# Editing a minibinder against a Mucispirillum phosphoesterase

A tyrosine juts from a helix of the Mucispirillum phosphoesterase, in a site that also takes in several acidic side chains and the edge of a β-sheet. This enzyme, or possibly one domain of it, was the target of an 85-residue minibinder.

Target sequence: MKRIIIISDTHIGTIEKLPPKVLNALKEADIVIHAGDADTLNFIDELEDICKCLYAVKGNCDLGSKLPVKLVEEIEGVKIGVSHGTGNYNNVVDRMYYMFSEDDPQIIIFGHIHEPLNEEIEGVWFINPGSTSLNRTLSNGTYAELTIDNGSFQVKIECA

Starting binder sequence: QPPARVRRNPDGTVTVTADANANAGYRAPVRALMERTLERLAERHGTPPEEFDDRIQSELRRFLRAPLRELRRERREAERRARRQ

A model of the two together, with the target as the first chain:
Amino acid sequence: MKRIIIISDTHIGTIEKLPPKVLNALKEADIVIHAGDADTLNFIDELEDICKCLYAVKGNCDLGSKLPVKLVEEIEGVKIGVSHGTGNYNNVVDRMYYMFSEDDPQIIIFGHIHEPLNEEIEGVWFINPGSTSLNRTLSNGTYAELTIDNGSFQVKIECA
Amino acid sequence: QPPARVRRNPDGTVTVTADANANAGYRAPVRALMERTLERLAERHGTPPEEFDDRIQSELRRFLRAPLRELRRERREAERRARRQ
């Protein structure tokens, strides 16, 4: 069993500005996924220091970063695609779907739009953790908890 | 092999539980349709799929609409048949 904490669009310069609930979840997780817009390498460096395992992708605000645009990982029999989704908000799900068509993941994780999503679309499970700091339609930050156990998974969007 | 389950928690959050392989039979024809449509549009516009602008993306959605509706209908029929077993 792997417990995965997913954050995105954090837009803060240091992990000390994270809500204590989120910071504790990141430290305890088996894997942390950052879906882009960390804004600074310092924030990513600090995450690497406290997380057991960190995957991070480049967002539109991560200029000059060496982070990858796209990741594909297999965790306990579940294939996961991760990309920020930079671009037009209105077609982001379509763009993520075709970006990973050859990889054929069961889960696609993205960010960018600052709105949480936890939904099956055309056979693929789409997860957006929302922004840890500021969401567009919610008054609070959010993150996602993903648990994978031998091909079965559970997803919950949490309040930050 | 249980189907995806959606649970509304007392705090208003939603928990989803699913089997990663439950949708494999549906994902395969959807992926094939997507790949064929992407190839068609890439050839038509002389543009690789990763460079499609919003106009071509809208065209992609239009081409996919009817075939996806048919695949969704077939999925629902297959699920109903399976529950009767």

All structures were modelled, and every statement about binding is a prediction from the modelled interface, not a measurement.

In the starting design, the tyrosine, target Y98, met residues from both binder helices. The binder's second strand paired with the target's sheet at F153 and V155, while binder arginines formed salt bridges with target D94, D104, E120 and E122. Each mutant was made from, and compared with, the working design, meaning the best design up to that point.

## 1. T13A + R31M

T13A + R31M was predicted to be strongly deleterious, and the starting design was kept. Binder T13, on the second strand, had only grazed target I157, whereas R31, on helix 1, had lain against target S101 and D104. The mutant could not be placed reliably on the target. Removing a positive charge beside D104 may have mattered, but neither edit was tested alone.

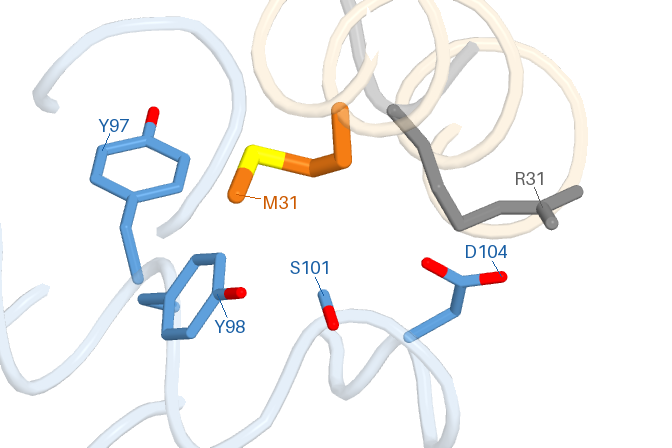
R31M near target Y97, Y98, S101 and D104, with the old side chain in gray, the new one in orange and target residues in blue. Each close-up shows one of several predicted models, with close polar atoms joined by dashes; only those that persist from model to model count as bonds in the text.

## 2. Q57M

Q57M increased predicted affinity and became part of the working design. On binder helix 2, the glutamine had touched target Y98 and hydrogen-bonded to it; methionine instead rested against target D94 and R95. Its flexible, nonpolar chain plausibly suited the carbon-rich stems of those charged residues. The gain came despite the loss of a hydrogen bond from the binder's P49 backbone to Y98 and of contact between binder A20 and target G151.

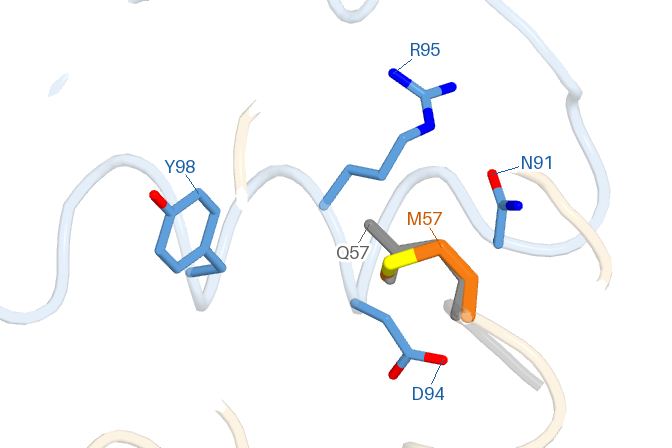
Q57M with target N91, D94, R95 and Y98.

## 3. A18K + E50R

With A18K + E50R, predicted binding was weaker, and the pair was dropped. Binder A18, on the second strand, had touched target F153 and shared a backbone hydrogen bond with it. Lysine moved to target G151 and S152, and binder V16 lost its backbone bond to target V155, suggesting that the strand pairing had slipped. In a binder loop, E50 had brushed target Y98, while arginine found no lasting partner. The long side chain at 18 is a plausible but unisolated cause.

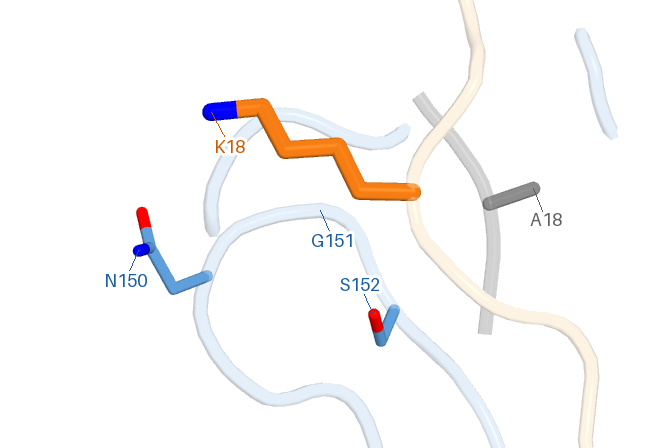
A18K with target N150, G151 and S152, the old binder overlaid on the new pose.

## 4. V30K

V30K caused a large decrease in predicted affinity and was discarded. Valine on binder helix 1 had sat against target Y97. Lysine kept that contact and also reached target E122, though without forming a salt bridge. A charged group probably paid to shed water in a space that suited a compact hydrophobic residue, and the extra contact did not make up for it.

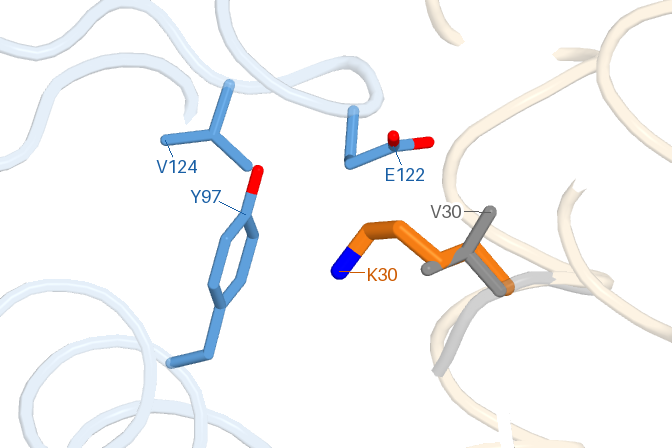
V30K beside target Y97, E122 and V124.

## 5. R27H

R27H was predicted to be highly deleterious, so arginine stayed. From binder helix 1, R27 had lain along target G123 and V124 and formed a salt bridge with target D104. The histidine mutant had no dependable binding pose. Being shorter and mostly uncharged, histidine was presumably unable to both cover that surface and pair with the aspartate.

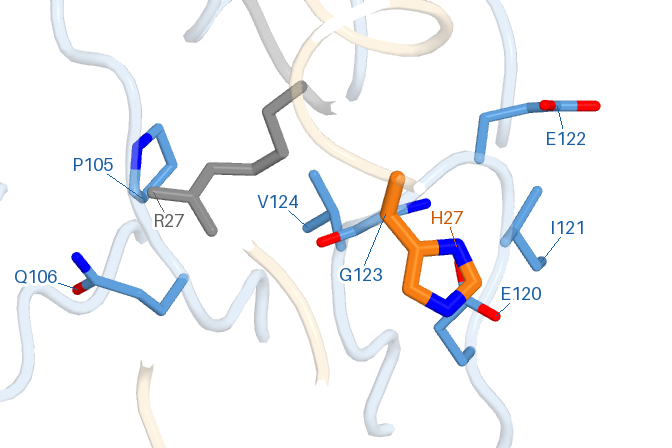
R27H overlaid on the earlier design's pose, with target residues including Q106, E122, G123 and V124.

## 6. N23R

Predicted affinity decreased with N23R, which was not retained. The asparagine, on binder helix 1, had touched target G123 and hydrogen-bonded to its backbone. Arginine still touched G123 and gained a salt bridge to target E120, but binder R75 lost its own bridge to that glutamate. The edit thus appeared to swap one partner of E120 for another while giving up the backbone bond.

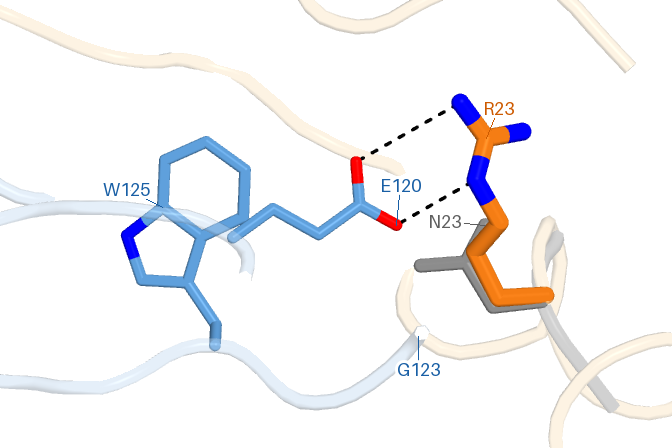
N23R with target E120, G123 and W125.

## 7. M34V + L60S

M34V + L60S was predicted to be beneficial, and both edits joined Q57M in the working design. On binder helix 1, M34 had been touching target Y97, and valine reached both Y97 and Y98. On helix 2, L60 had no consistent target contact in the previous working design, whereas serine touched Y98 and hydrogen-bonded to it.

Smaller side chains may have let the helices settle around the tyrosine, although the credit could not be divided between the edits. Elsewhere, binder N21 gained a hydrogen bond to target Q106, and binder N23 lost its bond to the G123 backbone.

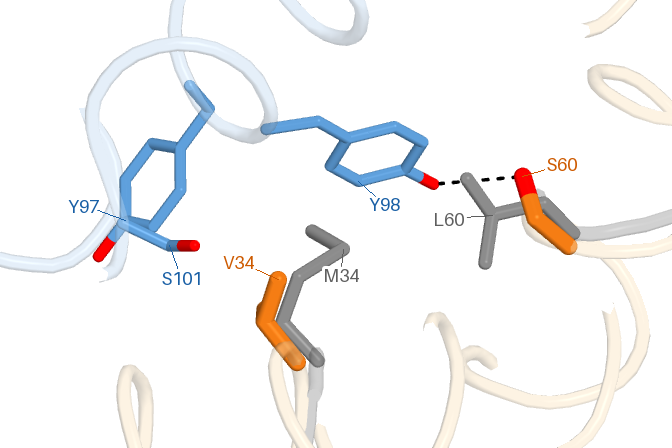
M34V + L60S with target Y97, Y98 and S101.

## 8. L38F + L64H

L38F + L64H gave much weaker predicted binding and was set aside. Both binder leucines, L38 on helix 1 and L64 on helix 2, had touched target Y98. Phenylalanine kept that contact, but the more polar histidine did not. The binder also shifted, separating its A20 from target F153, its N21 from Q106 and its R31 from D104. Reshaping the pocket around Y98 seemed to disturb distant parts of the interface.

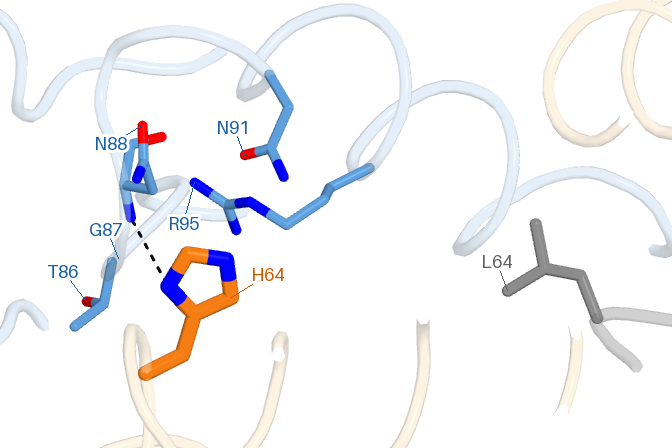
L64H with target T86, G87, N88, N91 and R95, the old binder overlaid on the new pose.

## 9. L38F

On its own, L38F was predicted to be deleterious, and leucine was kept. Phenylalanine still met target Y98, but binder M57 and S60 lost their contacts with it, including the serine's hydrogen bond. The bulkier ring probably crowded them out, and new contacts, such as a hydrogen bond from binder E35 to target S101, did not compensate. The milder loss than in mutant 8 suggested that L64H had added a cost there.

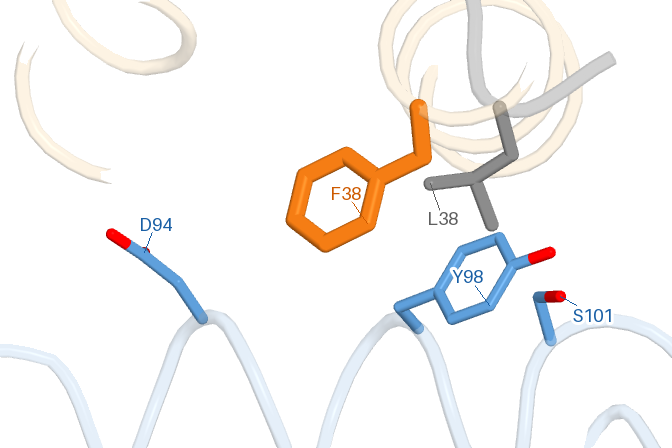
L38F with target D94, Y98 and S101.

## 10. N23A + D53P

Predicted affinity fell sharply with N23A + D53P, and neither edit was kept. Alanine gave up the contact that binder N23 had made with target G123. Binder position 53, in the loop before helix 2, had no stable target contact as either aspartate or proline, yet binder S60 and L64 no longer lay against target Y98. Proline restricts the backbone and may have displaced that helix, though its effect was not separated from that of N23A.

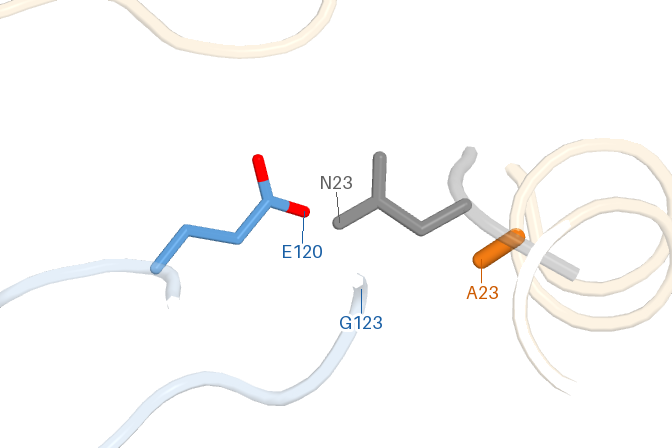
N23A with target E120 and G123.

## 11. R75H

R75H weakened predicted binding and was dropped. The arginine, far along binder helix 2, had formed a salt bridge with target E120, whereas histidine made no lasting contact. Binder N21 also lost its hydrogen bond to target Q106. Reaching E120 from this position likely required a long, positively charged side chain.

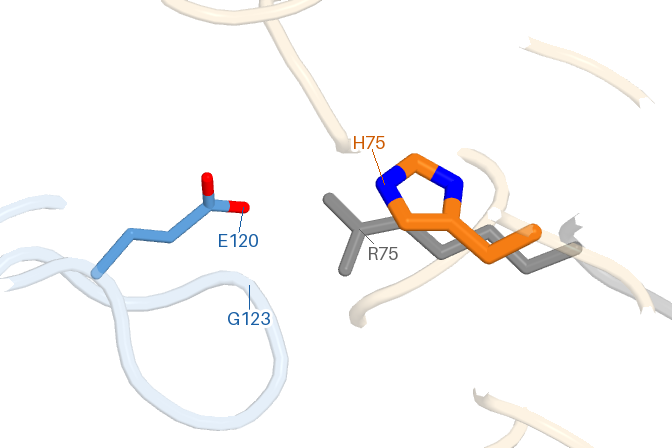
R75H with target E120 and G123.

## 12. R27Q

R27Q was predicted to be severely deleterious, leaving the working design unchanged. As with histidine at this binder position, no trustworthy pose emerged. Glutamine can donate hydrogen bonds but cannot reproduce the salt bridge to target D104, and it offers less length to lay along target G123 and V124. Both replacements pointed to a need for arginine's charge and reach.

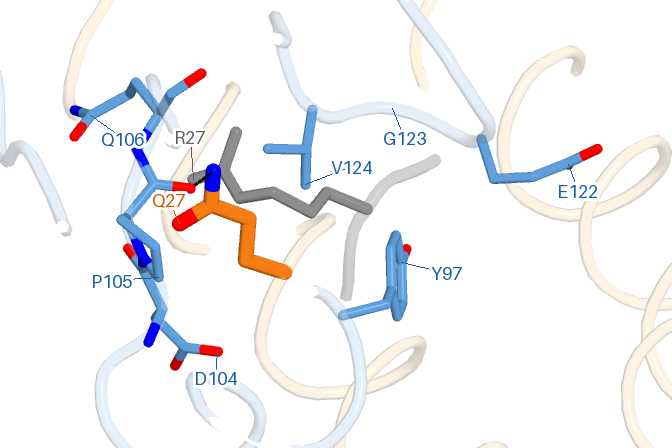
R27Q with target residues including D104, G123 and V124.

## 13. Y26E

For Y26E, predicted binding was far weaker, and the tyrosine was retained. Binder Y26, on helix 1, had rested against target E122 and hydrogen-bonded to it. The mutant did not settle into a credible pose. Glutamate removed the ring and would have brought a negative charge close to E122, either of which could have undone the fit.

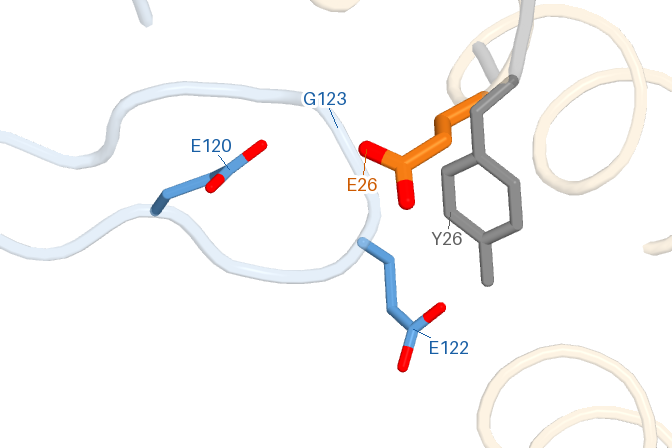
Y26E with target E120, E122 and G123.

## 14. T13F + A18T

T13F + A18T greatly decreased predicted affinity and was not carried forward. Binder T13 had only skimmed target K156 and I157, while phenylalanine spread across target E145, Q154, V155 and K156. Threonine at binder position 18 still touched target F153, but its backbone paired with target G151 instead.

The pose moved, breaking the backbone bond between binder V16 and target V155 and pulling binder A4 from target W125 and A20 from V78. Mutant 3 had lost the same contacts, hinting that position 18 needed to stay small, though both mutants carried a second edit.

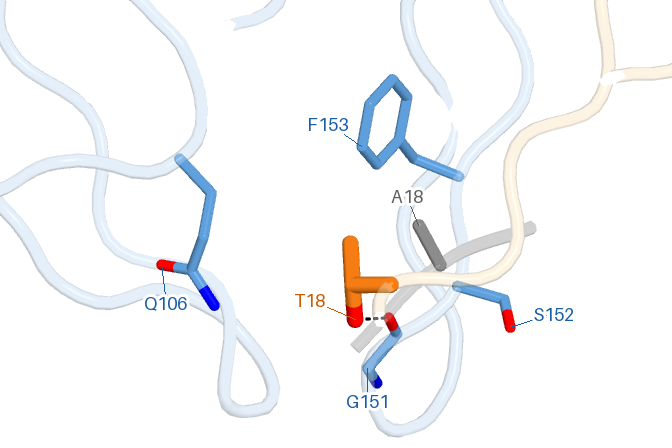
A18T with target Q106, G151, S152 and F153, the old binder overlaid on the new pose.

## 15. L68S

L68S was predicted to be strongly deleterious and was discarded. The leucine, on binder helix 2, had made only glancing contact with target E122, yet the serine mutant could not be docked with any certainty. That contact does not explain so large a loss. Leucine may instead have supported the binder's own fold.

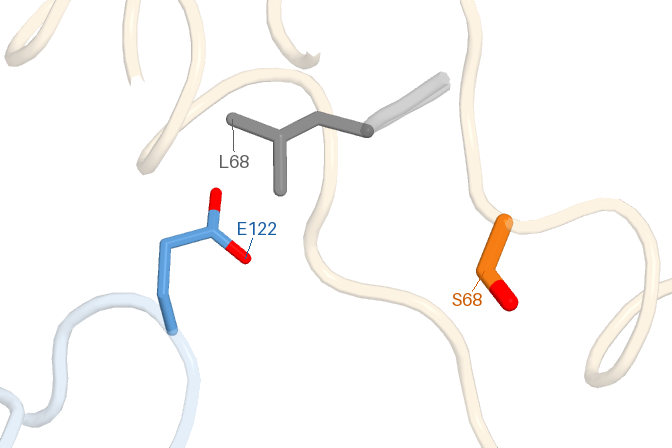
L68S overlaid on the earlier design's pose, beside target E122.

## 16. R75M

A large drop in predicted affinity followed R75M, so the arginine remained. Methionine on binder helix 2 is long but uncharged, and it held no contact with the target. The salt bridge to target E120 disappeared, and a new hydrogen bond from binder N23 to E120 did not offset it. This again suggested a need for charge, although the contacts did not show why methionine fared worse than histidine.

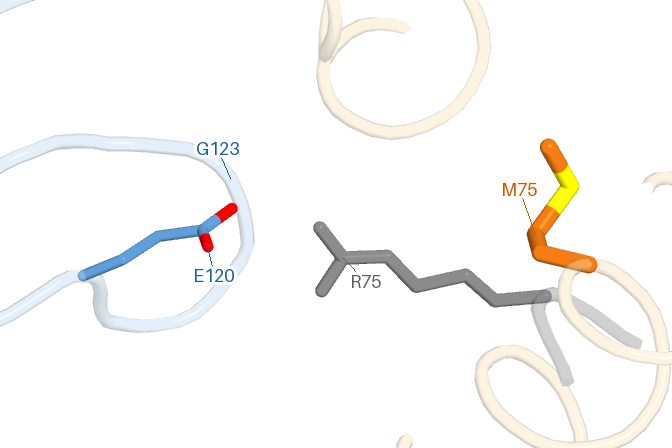
R75M with target E120 and G123.

## 17. V14W + T15R

V14W + T15R made predicted binding much weaker and was not adopted. On the binder's second strand, the V14 backbone had hydrogen-bonded to target N118, and T15 had lain against target Q154. The mutant's position on the target was uncertain. Valine and threonine are β-branched and favor strands, so replacing both with bulky residues may have spoiled the sheet pairing; their separate effects were unknown.

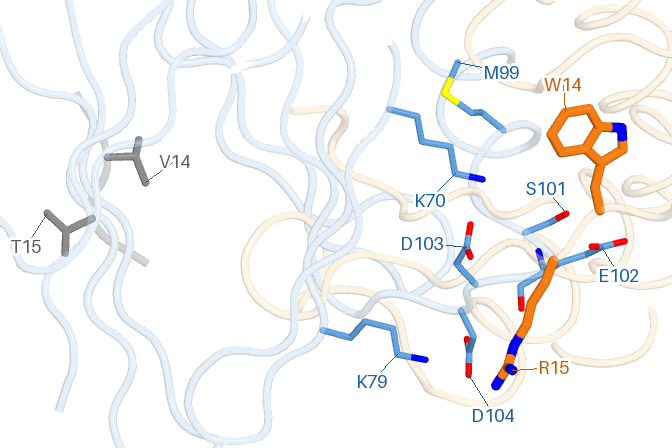
V14W + T15R overlaid on the earlier design's pose, with target residues including K79, M99, S101 and E102.

## 18. Y26R + S60D

Y26R + S60D was predicted to be highly deleterious, and the working design stood. Binder Y26 had touched and hydrogen-bonded to target E122, and binder S60 had done the same with target Y98. No convincing pose was found for the mutant. Arginine might have complemented E122, but like glutamate in mutant 13, it lacked the aromatic ring. Aspartate would also have put a charge in the pocket around Y98, so either edit could have been responsible.

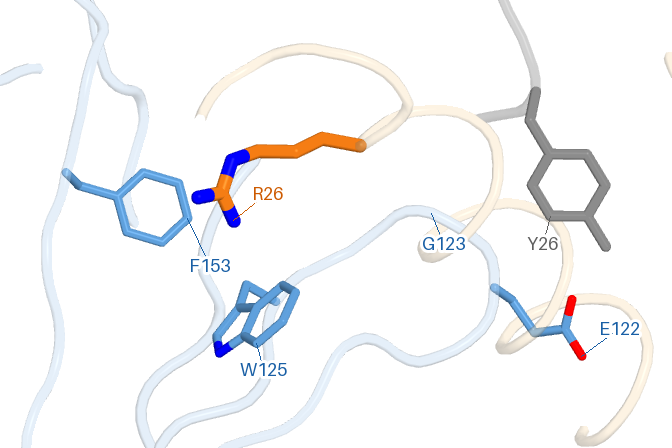
Y26R overlaid on the earlier design's pose, with target E122, G123, W125 and F153.

## What the target favored

The best design carried M34V + Q57M + L60S. Its predicted binding was much stronger than that of the starting design, and its interface was modelled with confidence.

Best binder sequence: QPPARVRRNPDGTVTVTADANANAGYRAPVRALVERTLERLAERHGTPPEEFDDRIMSESRRFLRAPLRELRRERREAERRARRQ

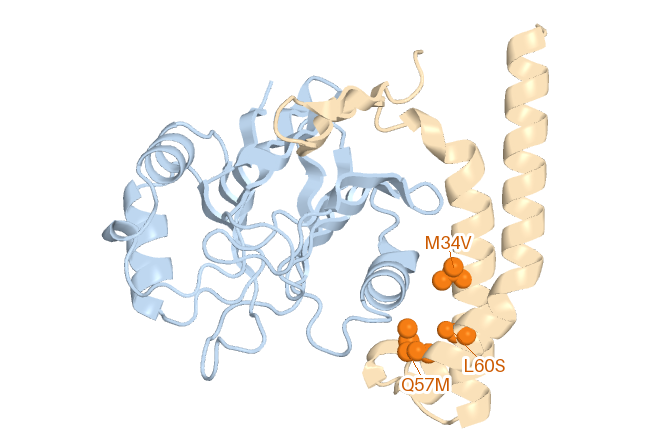
The whole final complex, with the target in pale blue, the binder in pale orange and side chains that differ from the start as orange spheres.

Around target Y97 and Y98, the predictions favored a close-fitting, uncharged pocket. The binder supplied it with modestly sized hydrophobic residues at V30, V34, L38 and L64, a flexible M57 that also covered target D94 and R95, and a small hydrogen-bonding S60. A charge at 30 or an aromatic ring at 38 was disfavored.

At the acidic residues, the predictions favored long, positive side chains, above all binder R27 for target D104 and binder R75 for target E120. Binder R61 and R72 also formed salt bridges, to target D94 and E122, but were never edited. Tyrosine was preferred at binder position 26, beside E122, and asparagine at 23, where an arginine appeared to compete with R75.

Along the sheet edge, the predictions favored leaving binder V14, T15, V16 and A18 in place to preserve backbone pairing with target F153 and V155, though the evidence came from paired edits. They also favored keeping binder L68 despite its slight contact. The changes to avoid were bulk in the pairing strand, crowding around Y98 and removal of the charges that met D104 and E120.